Researcher: The target is RNAse III from Eurotiales.

Target sequence: MTITSTLEDGRIQAVEGIIGYRFVDETLLREALQAAGYSYPIDGNKNLALVGDAALRLVLVSDGYKRHVFKGREEISERGMINNVLSATGSNANLAQVGFQNGLDRFIYTNPSQAGVVSKGVMATTIEAILGAVYMDSNSDIRIVREVAAVLGLSWPDLPN

Starting minibinder sequence: MSEEQKRFLRQFRRGVEFWRRVIRENRGSPKLEKIRADFETFVEFFREAFPEIPESEMQAALDELAADD

Modeller: All structures and effects on binding described here are computed predictions, not laboratory measurements.

Researcher: With the starting binder as the template, what does R7Y+R14K do?

Modeller: Computed binding goes down, so the template stays. In the binder's first helix, Tyr7 keeps arginine's hydrogen bond to the backbone of target Gln101. Lys14, however, loses the bond Arg14 makes to the backbone of target Val151, and binder Gln11 lets go of target Asn102. The shorter lysine may lack the reach, though the two substitutions cannot be separated.

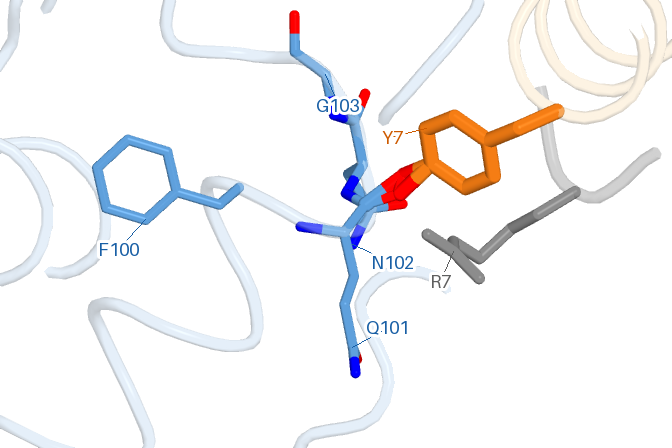
R7Y, with the old side chain gray, the new one orange, and target Phe100, Gln101, Asn102 and Gly103 blue. Each close-up shows one of several predicted models, with close polar atoms joined by dashes; the text follows the consensus of the predictions, so the two can differ.

Researcher: What about R7F+F42I?

Modeller: The calculation strongly disfavors it. Binder Phe7 rests against target Gln101, but its ring cannot supply the hydrogen bond. In the binder's second helix, Ile42 still meets target Gln13 and Ala14 but falls short of Gly17, which Phe42 covers. Glycine leaves a helix surface exposed, and a broad ring may cover it better.

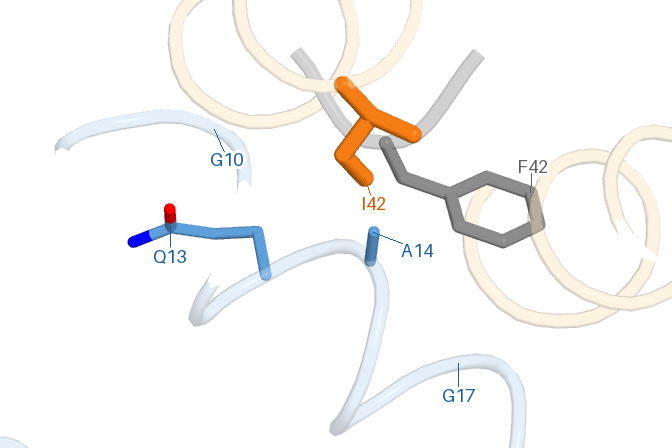
F42I beside target Gly10, Gln13, Ala14 and Gly17.

Researcher: And F45M+E52Q?

Modeller: This variant is expected to enhance affinity greatly, and it becomes the template. In the second helix, binder Met45 keeps phenylalanine's contacts with target Gly10, Arg11 and Phe107 while trading Ala14 for Leu7. In the binder's loop, Gln52 gives up a salt bridge to target Arg106, against which binder Ala49 now packs. Flexible methionine may fit better than a rigid ring, but either substitution could contribute.

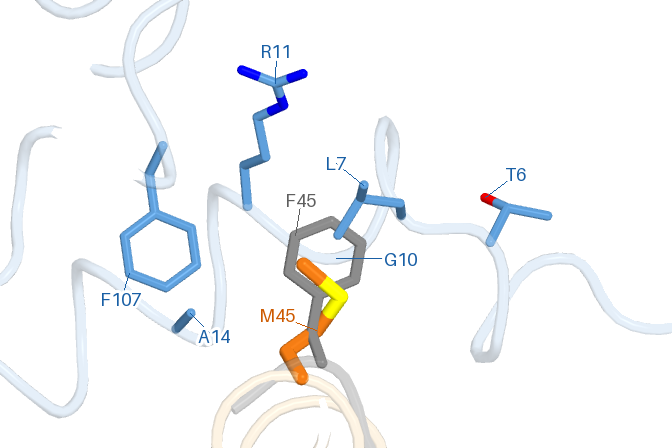
F45M among target Leu7, Gly10, Arg11, Ala14 and Phe107.

Researcher: How does Q11R+F50D compare with that template?

Modeller: Computed binding is essentially unchanged, and neither substitution is kept. Binder Arg11 still hydrogen-bonds to target Asn102 but leaves Ile18. In the loop, binder Asp50 exchanges phenylalanine's packing against target Gly103, Arg106 and Phe107 for a backbone hydrogen bond to Arg106. New bonds from binder Arg14 to target Ile18 and Asn102 may offset those losses.

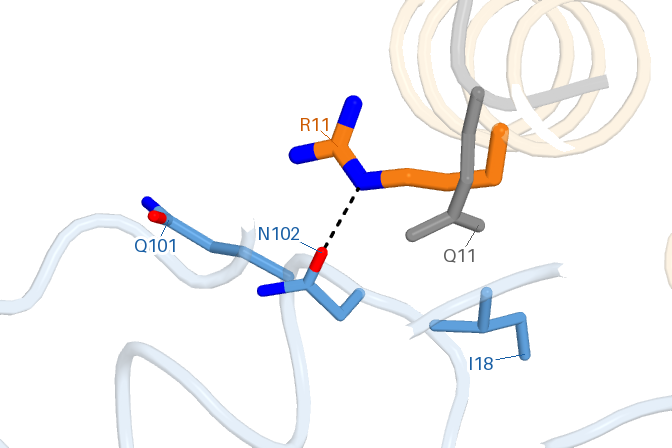
Q11R near target Ile18, Gln101 and Asn102.

Researcher: What happens with G15A+F18L?

Modeller: Computed binding falls sharply. In the first helix, binder Phe18 spreads over target Glu16, Gly17, Gly20, Tyr21 and Arg22, whereas leucine only grazes the two glycines. Binder Ala15 presses a methyl group against target Gly17, which Gly15 hardly reaches. Lost ring coverage, crowding at position 15, or both could be responsible.

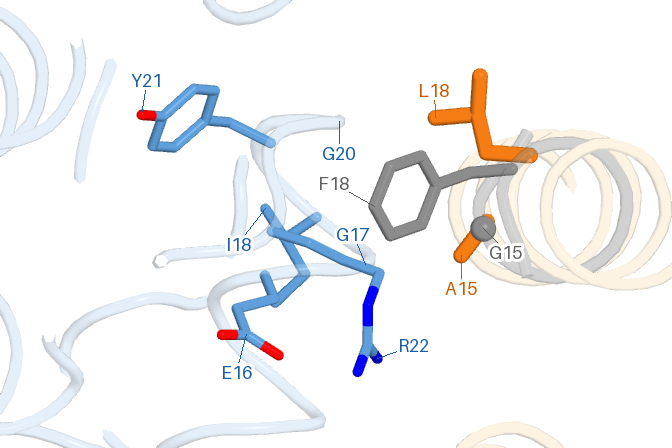
G15A+F18L facing target Glu16, Gly17, Gly20, Tyr21 and Arg22.

Researcher: And G15H+F42T?

Modeller: A large reduction in affinity is expected. Binder His15 lies against target Ala14 and Gly17, while the small, polar Thr42 loses phenylalanine's contact with Gly17. Binder Asp38 also loses its hydrogen bond to target Gln13 and its salt bridge to target Arg22. Bulk added on one binder helix apparently does not replace the ring removed from the other.

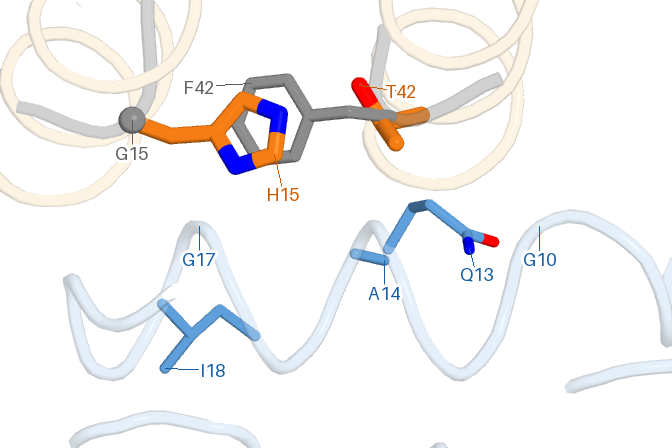
G15H+F42T around target Gln13, Ala14 and Gly17.

Researcher: How does F8E+M45Y fare?

Modeller: It is heavily disfavored by the calculation. In the first helix, binder Glu8 swaps packing against target Gly103 for a salt bridge to Arg106. Binder Tyr45 retains methionine's partners and adds target Ala14, but binder Thr41 and Phe42 lose contact with target Gly10 and Gly17, respectively. The bulky ring may keep the second helix from sitting closely.

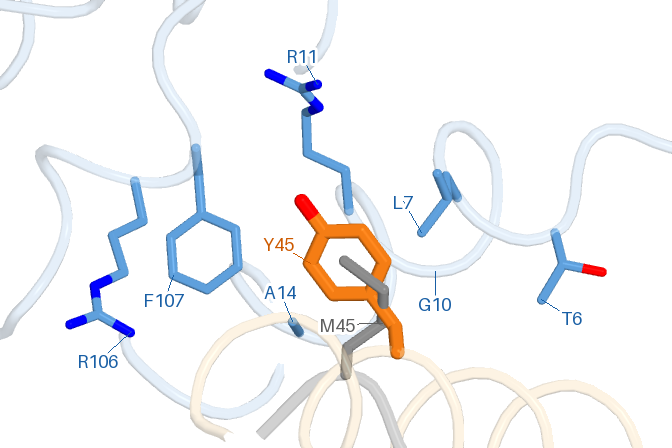
M45Y with target Leu7, Gly10, Arg11, Ala14 and Phe107.

Researcher: What does R7G+F8M do?

Modeller: Predicted affinity stays about level, and the template is retained. Neither new residue holds a steady contact, so the hydrogen bond to target Gln101 and the packing against Gly103 disappear. This suggests that binder Arg7 and Phe8 contribute little, despite touching the target.

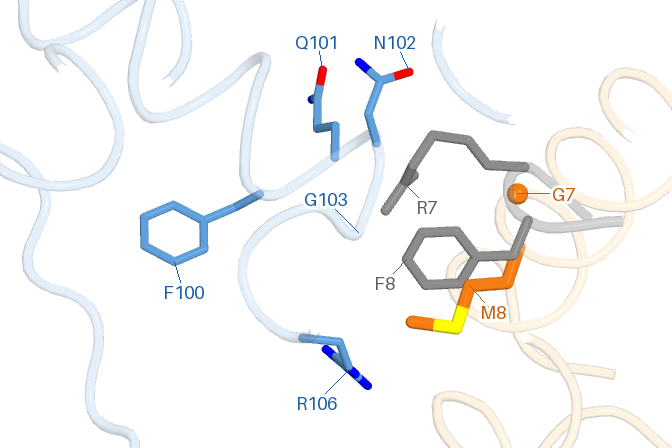
R7G+F8M near target Gln101, Asn102, Gly103 and Arg106.

Researcher: And F8Q+M45L?

Modeller: Computed binding drops steeply. Binder Gln8 loses target Gly103, and Leu45 keeps target Leu7 and Gly10 but no longer reaches Arg11 or Phe107. Because the previous variant tolerates losing Phe8, the shorter, branched leucine is the likelier cause.

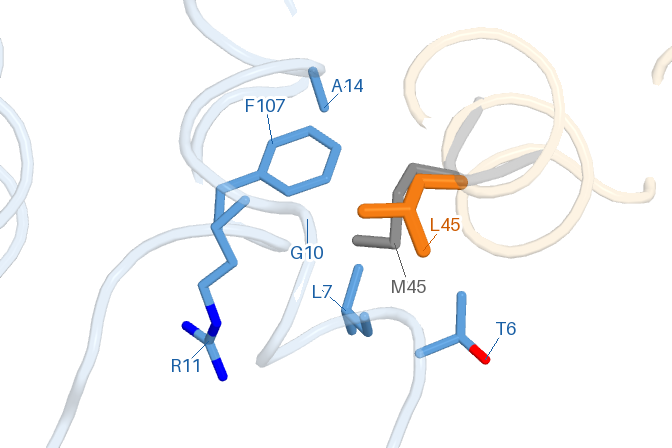
M45L beside target Leu7, Gly10, Arg11 and Phe107.

Researcher: What about M45F+F50I?

Modeller: The calculation disfavors this pair by a wide margin. Binder Phe45 touches all of methionine's partners plus target Ala14, while Ile50 keeps target Arg106 but loses Gly103 and Phe107. An earlier variant does without Phe50 at no clear cost, so the return of a ring at 45 may matter here. Touching more residues need not mean fitting better.

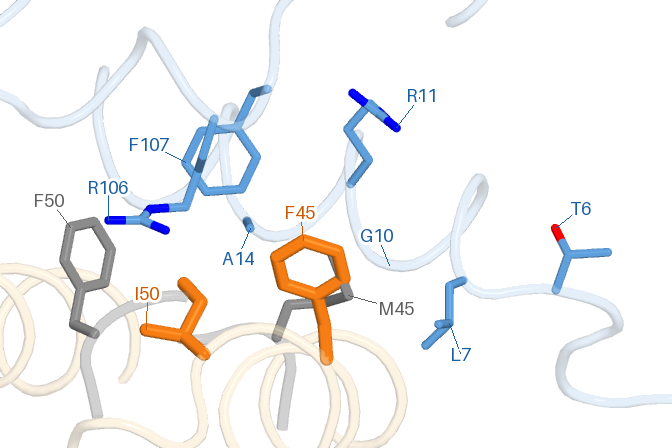
M45F+F50I with target Leu7, Arg11, Ala14, Arg106 and Phe107.

Researcher: How does D38Q+M45L come out?

Modeller: It is expected to reduce affinity. In the second helix, neutral binder Gln38 replaces aspartate's salt bridge to target Arg22 with a hydrogen bond, and no longer bonds to Gln13. Binder Leu45 keeps only target Gly10 from methionine's contacts. Lost charge pairing and thinner packing are both plausible costs.

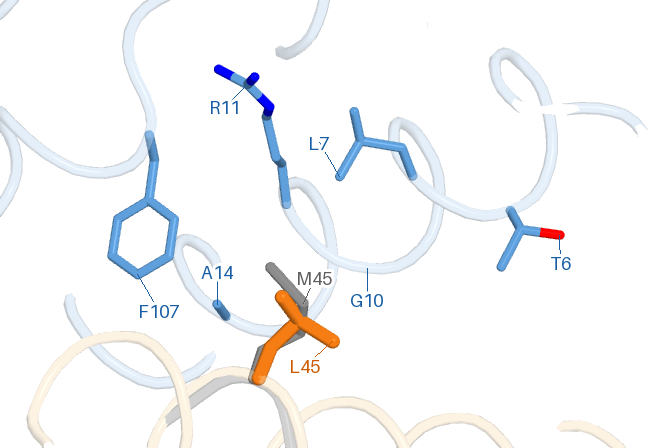
M45L and the surrounding target Leu7, Gly10, Arg11, Ala14 and Phe107.

Researcher: And R7H+W19Q?

Modeller: The calculation has no real preference, so the template stands. Binder His7 preserves the hydrogen bond to the backbone of target Gln101. In the first helix, binder Trp19 lies against target Gln13 and Arg22, whereas Gln19 only skims the surface, so that large ring seems dispensable. Binder Met45 also loses target Phe107, suggesting that this contact alone does not explain the preference for methionine.

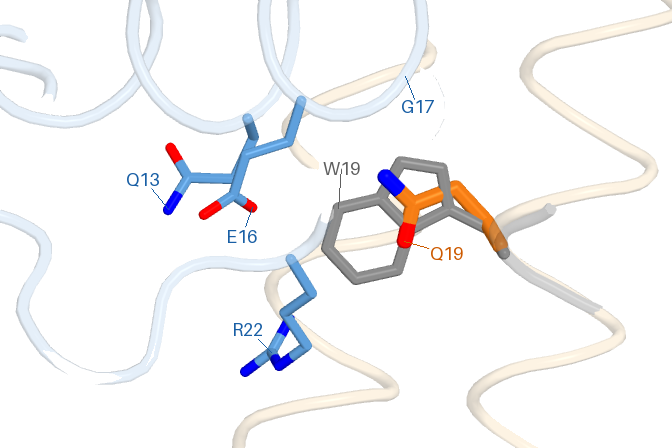
W19Q near target Gln13, Glu16, Gly17 and Arg22.

Researcher: What comes of G15T+F50D?

Modeller: Computed binding goes down substantially. Binder Thr15 puts a branched side chain against target Gly17, and Asp50 again trades ring packing for a backbone hydrogen bond to target Arg106. The binder shifts, and its Gln11 leaves target Asn102. Since F50D is tolerated alongside Q11R, suspicion falls on Thr15, although the contexts differ.

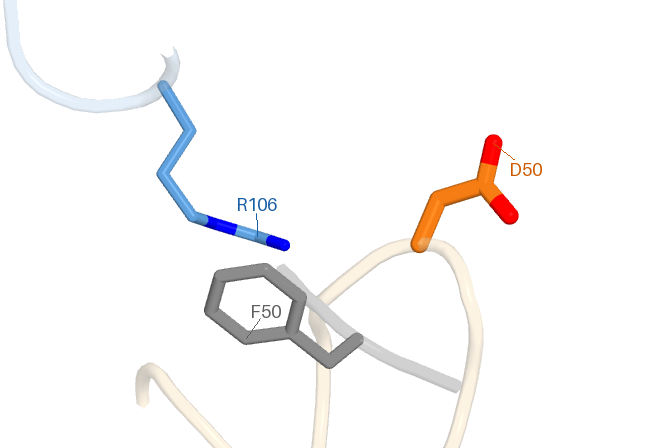
F50D beside target Arg106, with the old binder laid onto the new pose.

Researcher: And G15Y+W19A?

Modeller: This variant is strongly disfavored by the calculation. The binder cannot be placed reliably, so there are no contacts to explain the result. Binder Gly15 sits next to target Gly17 in the template, and tyrosine may simply not fit there.

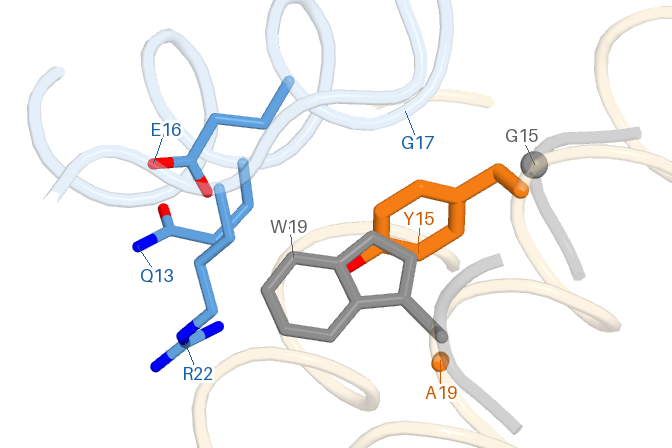
G15Y+W19A with target Gln13, Glu16, Gly17 and Arg22.

Researcher: What about G15K+E48Q?

Modeller: Affinity is expected to fall greatly. Again, the binder's placement is too uncertain to read contacts from. In the template, Glu48 on the binder's second helix only brushes target Leu7, so a long, charged lysine in place of Gly15 is the more plausible cause.

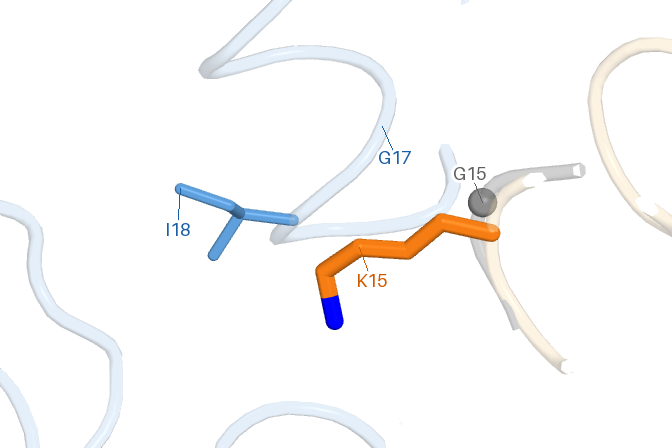
G15K next to target Gly17 and Ile18.

Researcher: How does Q11V+I35V fare?

Modeller: Computed binding goes up, and this becomes the template. Binder Val11 keeps a nonpolar contact with target Ile18 but gives up glutamine's hydrogen bonds to Asn102. Binder Arg14 now bonds to target Asn102 and the backbones of Ile18 and Val151, perhaps helped by the room valine leaves. Similar Arg14 bonds appear in disfavored variants, however, so they are at most a partial explanation. Binder Val35, like isoleucine, scarcely reaches target Arg22, and its share is unknown.

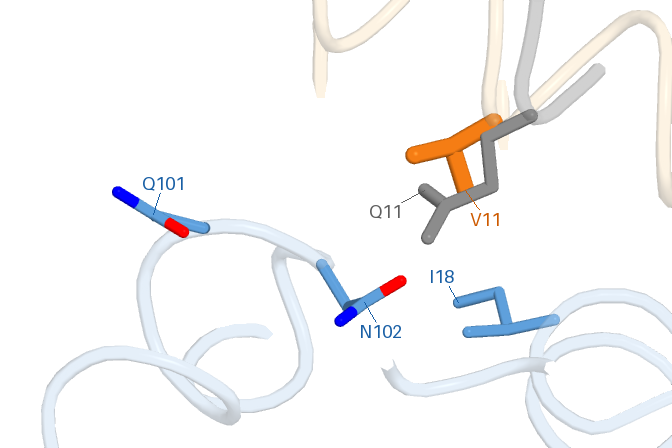
Q11V beside target Ile18, Gln101 and Asn102.

Researcher: Which design is best overall?

Modeller: The one carrying Q11V+I35V+F45M+E52Q, which the calculation strongly favors over the start.

Its sequence: MSEEQKRFLRVFRRGVEFWRRVIRENRGSPKLEKVRADFETFVEMFREAFPQIPESEMQAALDELAADD

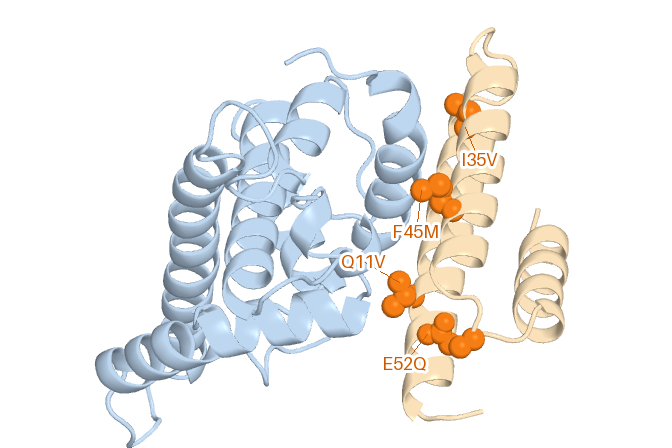
The whole final complex, with the target pale blue, the binder pale orange, and side chains that differ from the start as orange spheres.

Researcher: What does this target want from a binder?

Modeller: The predictions favor a close fit over the small target residues Gly10, Ala14 and Gly17, though paired substitutions make each position's role an inference. On the binder, that means glycine at 15, phenylalanine rings at 18 and 42, and a flexible, unbranched methionine at 45.

Around that core, the favored binder has Val11 and Phe46 against target Ile18, Arg14 donating hydrogen bonds, and Asp38 pairing with target Arg22. Binder Ala49 and Phe50 cover target Arg106 and Phe107, although Phe50 is replaceable in one context. Binder positions 7, 8 and 19 look tolerant, and the salt bridge from 52 appears unnecessary.

The predictions argue against adding a side chain at 15, shrinking the rings at 18 or 42, and placing leucine or an aromatic ring at 45.